Mutations in a minibinder against a DUF6265 domain-containing protein

The binder covers a surface of strands and adjoining loops on a DUF6265 domain-containing protein, where aromatic and aliphatic side chains lie among polar and charged ones. It is a helical minibinder of 90 residues. All structures and effects here are computational: a prediction, not an assay, decides each outcome.

Target sequence: MKSIALIFLFSTGLVSAQHTMQLSEGESSPKANLEDVSWIEGHWKGEAFGGIAEEIWSAPMGNSMMFVFRMVNDDKVSFYESGHIQQLDDSIILQLKHFDGNLMGWEEKDETIDFKLVKLEPNKVYFEGLTMEKLSSDQMNVWVLIEENGNQEEVLFAYKRVK

Starting binder sequence: MTEEERRNLEELRSILELFIRFDPENAEEYRRLLRRLEEEGVDAMEEIAEEIADIAYDGRREKPDLKAIAISFYNRVSGADPYERREARQ

Co-folded model of the target and the binder:
């Protein structure tokens, strides 16, 4: 009985992310092409953080799909993101930076926030801690993992395509 | 108290509880703010949101998700311009 209780007490920082994934130690990103995620292209709006999240994605060109994002609260921009999904070797990677509403950057000049590809499905792409899922031609879910000190929380951006 | 104010109070409580877990370096400050929120309610809400945003604005770039949450909430509950808030109040 005490050993079983100790096993449960030592059951650990295995936090069950329901929608996001990570690469295992030593695992490489699977092969993928930008065309596999071209369905992300478009203009999307959804509710998040008590406001409106908005992002705009380009079609593939130059081995890149570029994007911009803004979080709008009470008709003010709280922050921006800018980045891309880029063809890298035989796979793809999502990279971004954050900016204040006055466009002052959060990351250093040569630093990015990187999301390596974990898994690709016909209507769903798993980057590390960021999952994008096509629900229909006009609806997309983006799940973002918040992870600090062994704690995890997933945030949903439920997007509708702006027509 | 309006329904919007009630929702904002509940969200701010949740944010403080999240930050205690995710930013233990500042947990004692967040606990102090949570106690103040519980005792003063709406009257303290904007000031507490500002203090959380000020902590996030200190350039703790290694926690961009917490910074995003704090700034987004503060902008929702205040009339301050994000640009003016960071320059005028810092």
């Amino acid at each position: 009985m005490k050993s079983i209780a100790l096993i449960f007490l030592f059951s650990t920082g295995l936090v069950s992310a329901q929608h996001t994934m990570q690469l295992s130690e030593g695992e490489s990103s699977p092969k993928a092409n930008l065309e596999d995620v071209s369905w992300i292209e478009g203009h999307w709006k959804g509710e998040a953080f008590g406001g409106i999240a908005e992002e705009i994605w380009s079609a593939p060109m130059g081995n890149s799909m570029m994007f911009v994002f803004r979080m709008v609260n009470d008709d003010k921009v709280s922050f921006y993101e800018s980045g891309h999904i880029q063809q890298l070797d035989d796979s793809i990677i999502l990279q971004l930076k954050h900016f204040d509403g006055n466009l002052m950057g959060w990351e250093e000049k040569d630093e990015t926030i990187d999301f390596k590809l974990v898994k690709l499905e016909p209507n769903k792409v798993y980057f590390e801690g960021l999952t994008m899922e096509k629900l229909s031609s006009d609806q997309m879910n983006v799940w973002v993992l918040i992870e600090e000190n062994g704690n995890q929380e997933e945030v949903l951006f439920a997007y509708k395509r702006v027509k | 108290m309006t329904e919007e104010e009630r929702r904002n109070l509940e969200e701010l409580r949740s944010i403080l509880e999240l930050f205690i877990r995710f930013d233990p370096e500042n947990a004692e400050e967040y606990r102090r703010l949570l106690r103040r929120l519980e005792e003063e309610g709406v009257d303290a809400m904007e000031e507490i949101a500002e203090e959380i945003a000020d902590i996030a604005y200190d350039g703790r770039r290694e926690k961009p998700d917490l910074k995003a949450i704090a700034i987004s909430f503060y902008n929702r509950v205040s009339g301050a311009d994000p640009y003016e808030r960071r320059e005028a109040r810092q």

Each trial mutates the reference, meaning the best design so far, and is compared with it. Mutated residues always belong to the binder, and the target's residues are marked as such.

Trial 1. Pro82→Asp changes a residue in the binder's C-terminal loop that rests against target Lys76. Against the target, it makes for a much worse predicted binder. The variant has no reliable pose, so its contacts are unknown. Aspartate could in principle pair with the lysine, but proline's ring and restricted backbone probably matter more here.

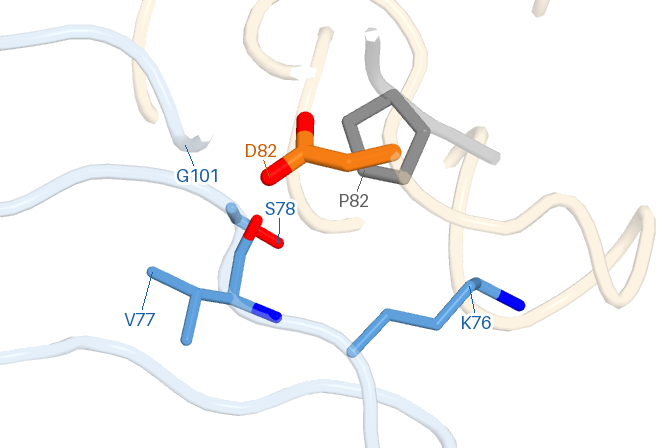
Pro82→Asp, overlaid on the reference pose, near target Lys76, Val77, Ser78 and Gly101, with the old side chain gray, the new one orange and target residues blue. In every panel, a dashed line is a polar contact in that particular model; the text counts only contacts that most of the models share.

Trial 2. Pro24→Arg + Lys63→Leu alters two loop residues: the proline grazes target Asn149, and the lysine lies against target Glu148. With both, the binder is predicted to hold the target less firmly. The model cannot place it with confidence. Losing a rigid loop residue or a positive charge beside the glutamate could be responsible, and the trial cannot separate them.

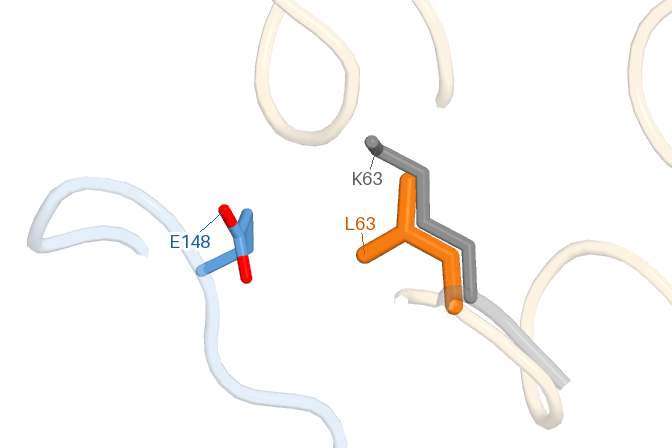
Lys63→Leu beside target Glu148.

Trial 3. Ala56→Leu enlarges a helix 3 residue that has no consistent contact with the target. Per the model, it probably leaves recognition of the target intact. The leucine makes no lasting contact either, so the extra bulk seems to be accommodated without adding to the interface. Ala56 stays in the reference.

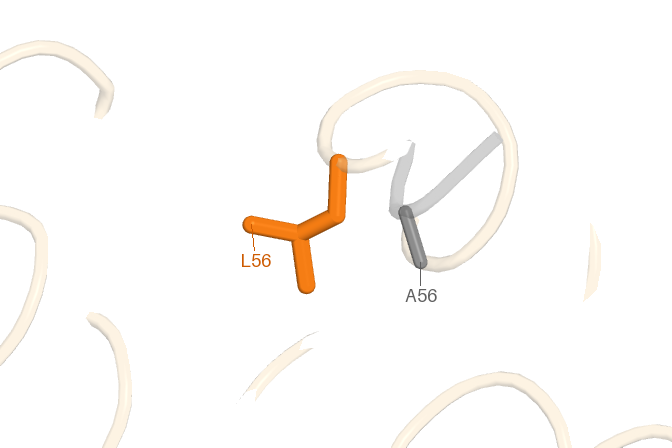
Ala56→Leu, with no target residue near enough to draw.

Trial 4. Pro64→Glu + Tyr83→Arg replaces the proline at the start of helix 4, which packs against target His98 and Trp106, and a loop tyrosine touching target Asn102. Placed in the reference, the pair shifts predicted binding very unfavorably. No dependable pose emerges. Proline suits both a helix start and contact with aromatic rings, so a glutamate there is a plausible cause, though the arginine may contribute.

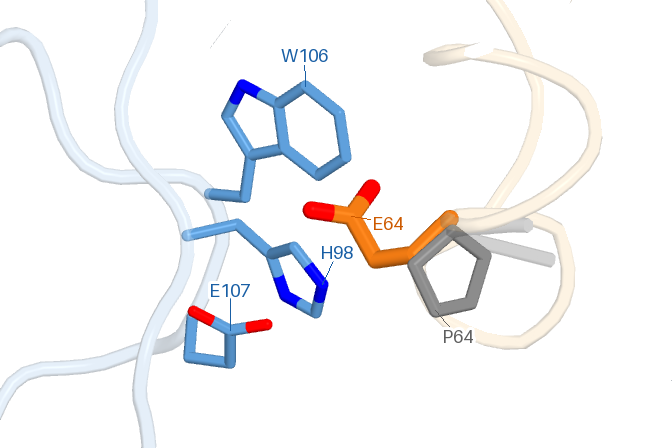
Pro64→Glu, overlaid on the reference pose, near target His98, Trp106 and Glu107.

Trial 5. Pro24→Glu changes only the loop proline that brushes target Asn149. Following this mutation, the binder is predicted to bind much more weakly. Its placement becomes uncertain, and so faint a contact does not explain the loss. Both variants lacking Pro24 fare poorly, which suggests that it shapes the loop after helix 1. Nearby target Glu147 and Glu148 may also repel an added negative charge.

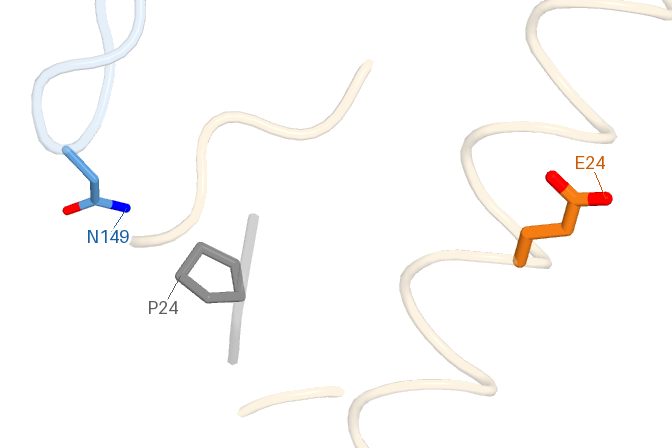
Pro24→Glu, overlaid on the reference pose, near target Asn149.

Trial 6. Leu66→Val shortens a helix 4 residue in marginal contact with target Ile146. Against the target, the result is a worse predicted binder, with no trustworthy pose. Valine branches close to the backbone and favors helices less than leucine does, so the cost may lie in the binder's own structure.

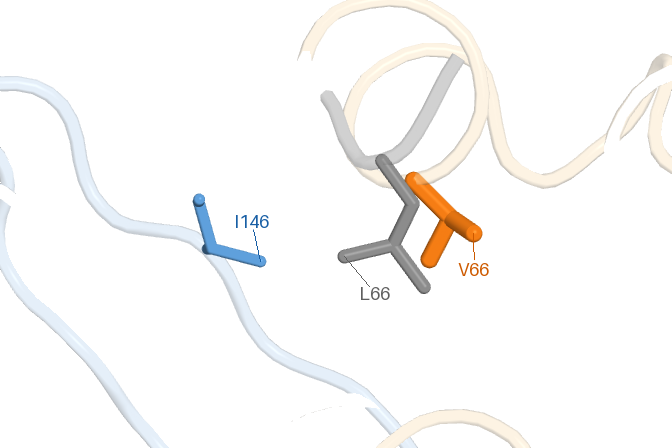
Leu66→Val near target Ile146.

Trial 7. Tyr83→Leu + Arg86→Glu removes the aromatic ring next to target Asn102 and reverses the charge of a tail residue with no stable target contact. With these mutations, the modelled binder holds the target less firmly. Its position is unresolved, and neither mutation can be singled out. One possibility is that extra negative charge suits this acidic target poorly.

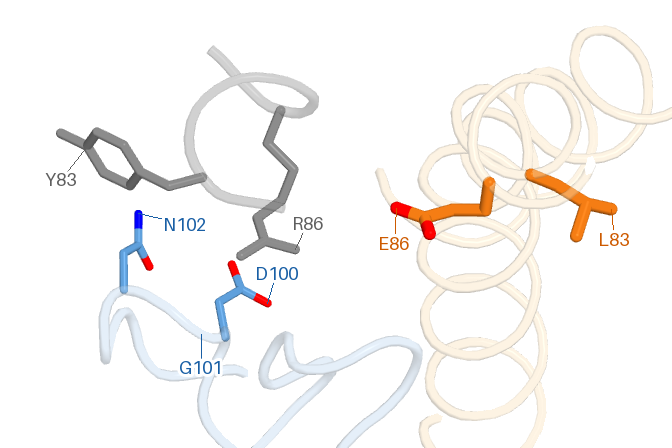
Tyr83→Leu + Arg86→Glu, overlaid on the reference pose, near target Asp100, Gly101 and Asn102.

Trial 8. Phe22→Met + Tyr57→Ile replaces two aromatic residues. Phe22, in helix 1, lies across target Ile146, Glu147, Glu148, Asn151, Gln152 and Glu153, while Tyr57, in helix 3, only skims target Asp100. Per the model, the pair probably impairs recognition of the target. No convincing pose is found. The broad footprint of Phe22 makes it the likelier cause, but this variant does not isolate it.

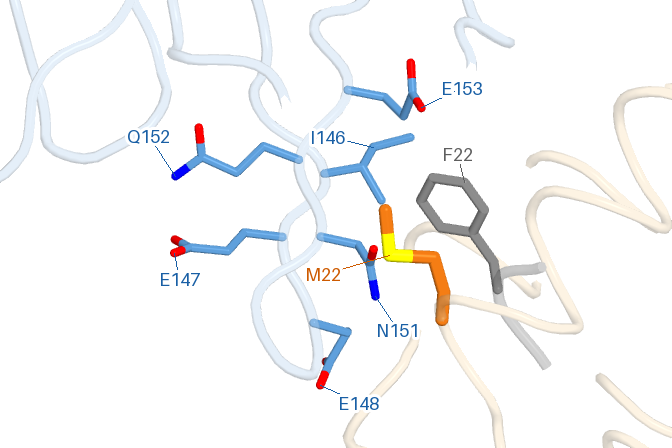
Phe22→Met beside target Ile146, Glu147, Glu148 and Asn151 to Glu153.

Trial 9. Phe22→Gln, on its own, puts a polar amide in place of the ring that spans the target strands around Ile146 and Glu153. In the reference, it shifts predicted binding unfavorably, and the pose is again uncertain. Although most of these target residues are polar, their backbones and side-chain carbons probably offer a surface better covered by a flat ring than by a flexible chain.

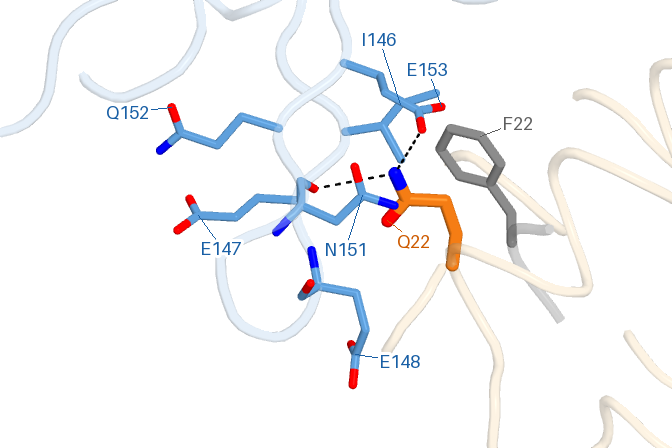
Phe22→Gln beside target Ile146, Glu147, Glu148 and Asn151 to Glu153.

Trial 10. Arg76→Ser shortens a helix 4 residue that hydrogen-bonds to the backbone of target Phe49 and packs against target Gly50. Following the change, the binder is predicted to bind more strongly, and this variant becomes the reference. Ser76 hydrogen-bonds to target Asn73 instead. A short polar side chain may fit this spot with less crowding, and it has less flexibility to give up on binding.

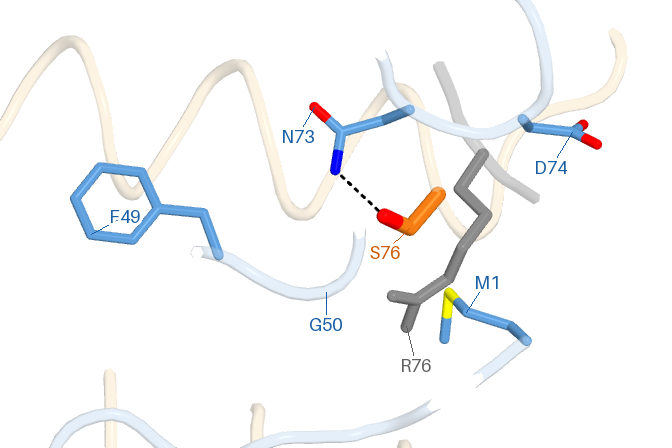
Arg76→Ser near target Phe49, Gly50, Asn73 and Asp74.

Trial 11. Pro82→Leu + Arg86→Asp replaces the proline against target Lys76 and makes a tail position acidic where the arginine has no regular contact. Against the target, this makes for a far worse predicted binder, which the model cannot position reliably. Charged and hydrophobic replacements of Pro82 have now both accompanied large losses, consistent with a need for its backbone shape. Asp86 may share the blame here.

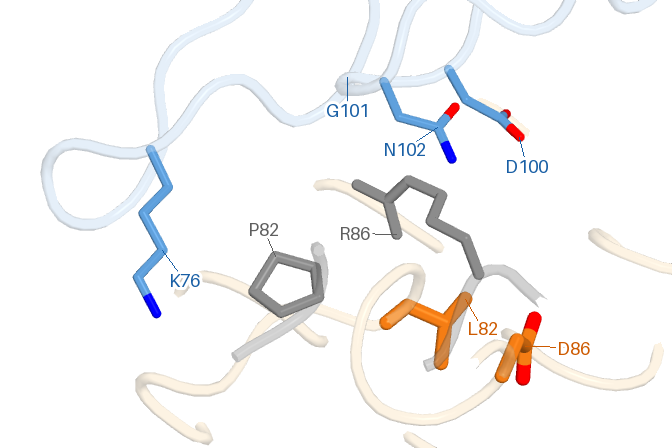
Pro82→Leu + Arg86→Asp near target Lys76, Asp100, Gly101 and Asn102.

Trial 12. Lys67→Ala trims a long, charged helix 4 side chain that lies against target Trp106. With alanine, the binder is predicted to hold the target much more firmly, and the mutation joins Ser76 in the reference. Ala67 still touches the tryptophan. Binder Tyr57 and Arg60 now pack against it too, and binder Arg61 reaches target Glu108. The lysine probably kept helix 3 from closing in, so a smaller residue yields a larger interface.

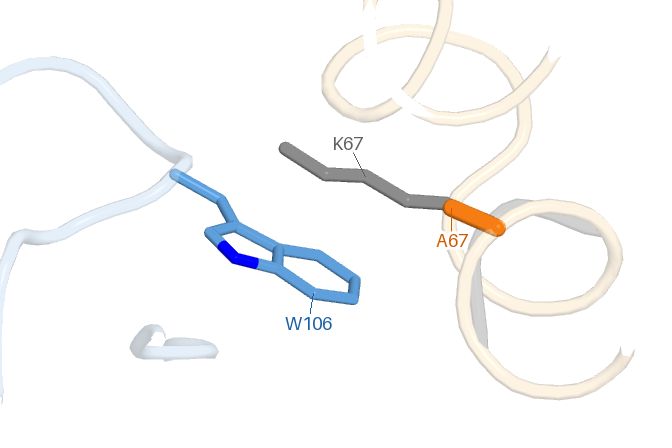
Lys67→Ala beside target Trp106.

Trial 13. Ser72→Gly removes a small helix 4 side chain that packs against target Phe49. Per the model, this probably weakens recognition of the target. Gly72 makes a backbone hydrogen bond to target Asn73 but no longer packs on the phenylalanine. Elsewhere, binder Ser14 meets target Phe10, and binder Tyr83 leaves target Asn102. Lost packing and glycine's tendency to loosen a helix are likely reasons.

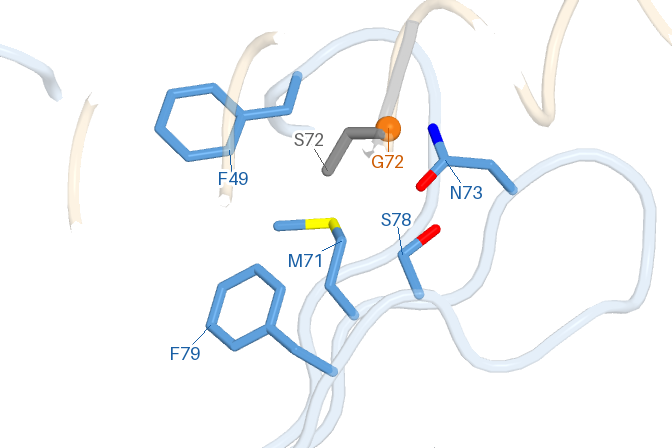
Ser72→Gly among target Phe49, Met71, Asn73, Ser78 and Phe79.

Trial 14. Tyr83→His changes a loop residue that, in the current reference, packs against target Gly101 and Asn102 and hydrogen-bonds to the backbone of that glycine. Placed in the reference, it leaves predicted binding about where it was, and is not carried forward. His83 has no persistent target contact. The tyrosine's contacts therefore seem dispensable, which hints that the partner mutations mattered in trials 4 and 7, although those used other replacements and an earlier reference.

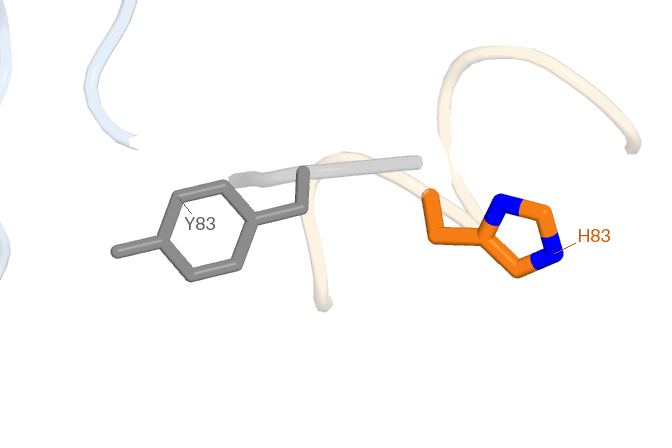
Tyr83→His, with the earlier binder overlaid on the new pose and no target residue near enough to draw.

Trial 15. Phe22→Ser puts a small hydroxyl side chain in place of the ring covering target Ile146 to Glu148 and Asn151 to Glu153. Following this mutation, the binder is expected to bind more weakly. Ser22 touches only target Glu148, and the pose shifts. Binder Arg21 and Pro24 gain packing against target Asn151 and Asn149 respectively, while binder Tyr83 loses target Asn102. As with methionine and glutamine, the missing ring is the likely problem.

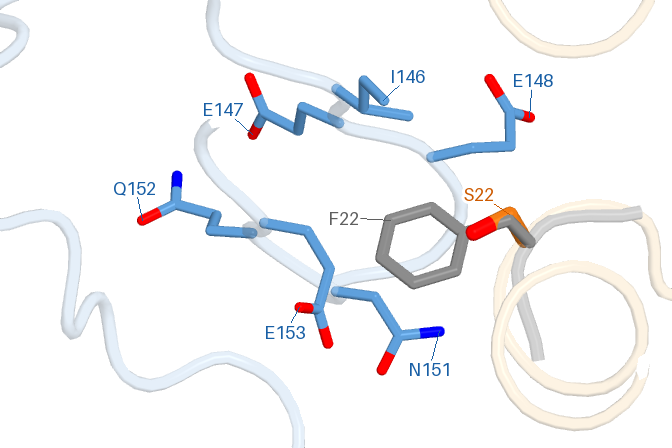
Phe22→Ser beside target Ile146, Glu147, Glu148 and Asn151 to Glu153.

Trial 16. Ser14→Arg + Lys63→His changes a helix 1 residue with no sustained target contact and the loop lysine against target Glu148. Against the target, the pair makes for a better predicted binder and becomes the reference. Arg14 only grazes target Leu9, and His63 keeps the contact with the glutamate. Binder Ser78 and the backbone of binder Gly79 gain hydrogen bonds to target Lys76, while binder Tyr83 loses target Asn102. The local contacts do not explain the gain, and neither mutation can be credited alone.

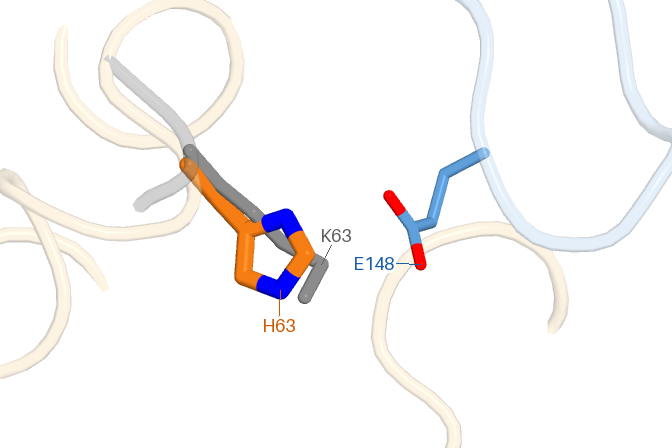
Lys63→His beside target Glu148.

Trial 17. Glu4→Arg reverses a charge early in helix 1, in light contact with target Lys2 and Ser3. With arginine, the binder is predicted to hold the target less firmly, so Glu4 stays. Arg4 makes no consistent contact, and hydrogen bonds disappear elsewhere: from binder Ser72 to target Asn73, and from binder Ser78 and Gly79 to target Lys76. Repulsion from the target's positively charged N-terminus may disturb how the binder sits, though the link to those distant bonds is unclear.

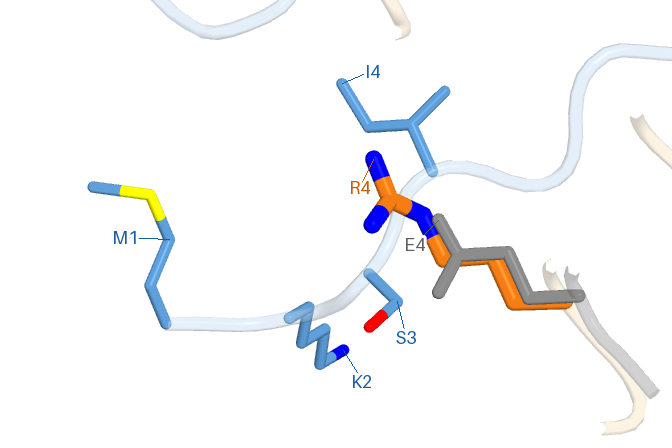
Glu4→Arg near target Met1, Lys2, Ser3 and Ile4.

The best design overall is the reference from trial 16, carrying Ser14→Arg + Lys63→His + Lys67→Ala + Arg76→Ser. It is predicted to bind far better than the starting design, and its interface is modelled with confidence.

Final binder sequence: MTEEERRNLEELRRILELFIRFDPENAEEYRRLLRRLEEEGVDAMEEIAEEIADIAYDGRREHPDLAAIAISFYNSVSGADPYERREARQ

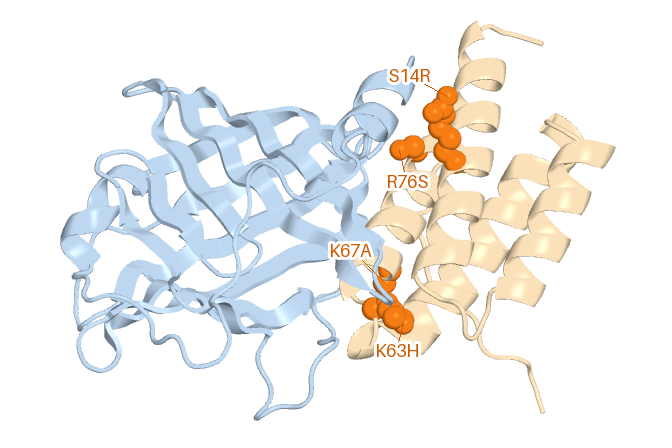
The final complex, with the target pale blue, the binder pale orange and the side chains that differ from the start as orange spheres.

The predictions favor a binder whose helix 4 fits closely against the target, with small side chains at key positions. Target Trp106 is best served by alanine at binder position 67, surrounded by binder Tyr57, Arg60, Pro64 and Ile71. Near target Phe49 and Asn73, serine is preferred to glycine at binder position 72 and to arginine at 76. Binder Ala68 and Ile69 add nonpolar packing against target Phe79 and Phe49, though neither is varied here.

On helix 1, the predictions favor phenylalanine at position 22, spread across the target strands around Ile146 and Glu153. Arg14 and His63 are supported only as a pair. Several other contacts appear in the final model without being tested directly. Binder Arg21 forms a salt bridge with target Glu153, and binder Arg61 with target Glu108 and Glu111. Binder Glu11, Ile15 and Phe73 pack against target Phe8, and binder Asn75, Ser78 and Gly79 hydrogen-bond to target Lys76.

The predictions also favor keeping binder Pro24, Pro82, Leu66 and Glu4, and probably Pro64, even where their target contact is light. Leucine at 56 and histidine at 83 are tolerated without gain. They disfavor long side chains at 67 and 76, loss of the ring at 22, acidic replacements for those prolines, and a positive charge facing the target's N-terminus.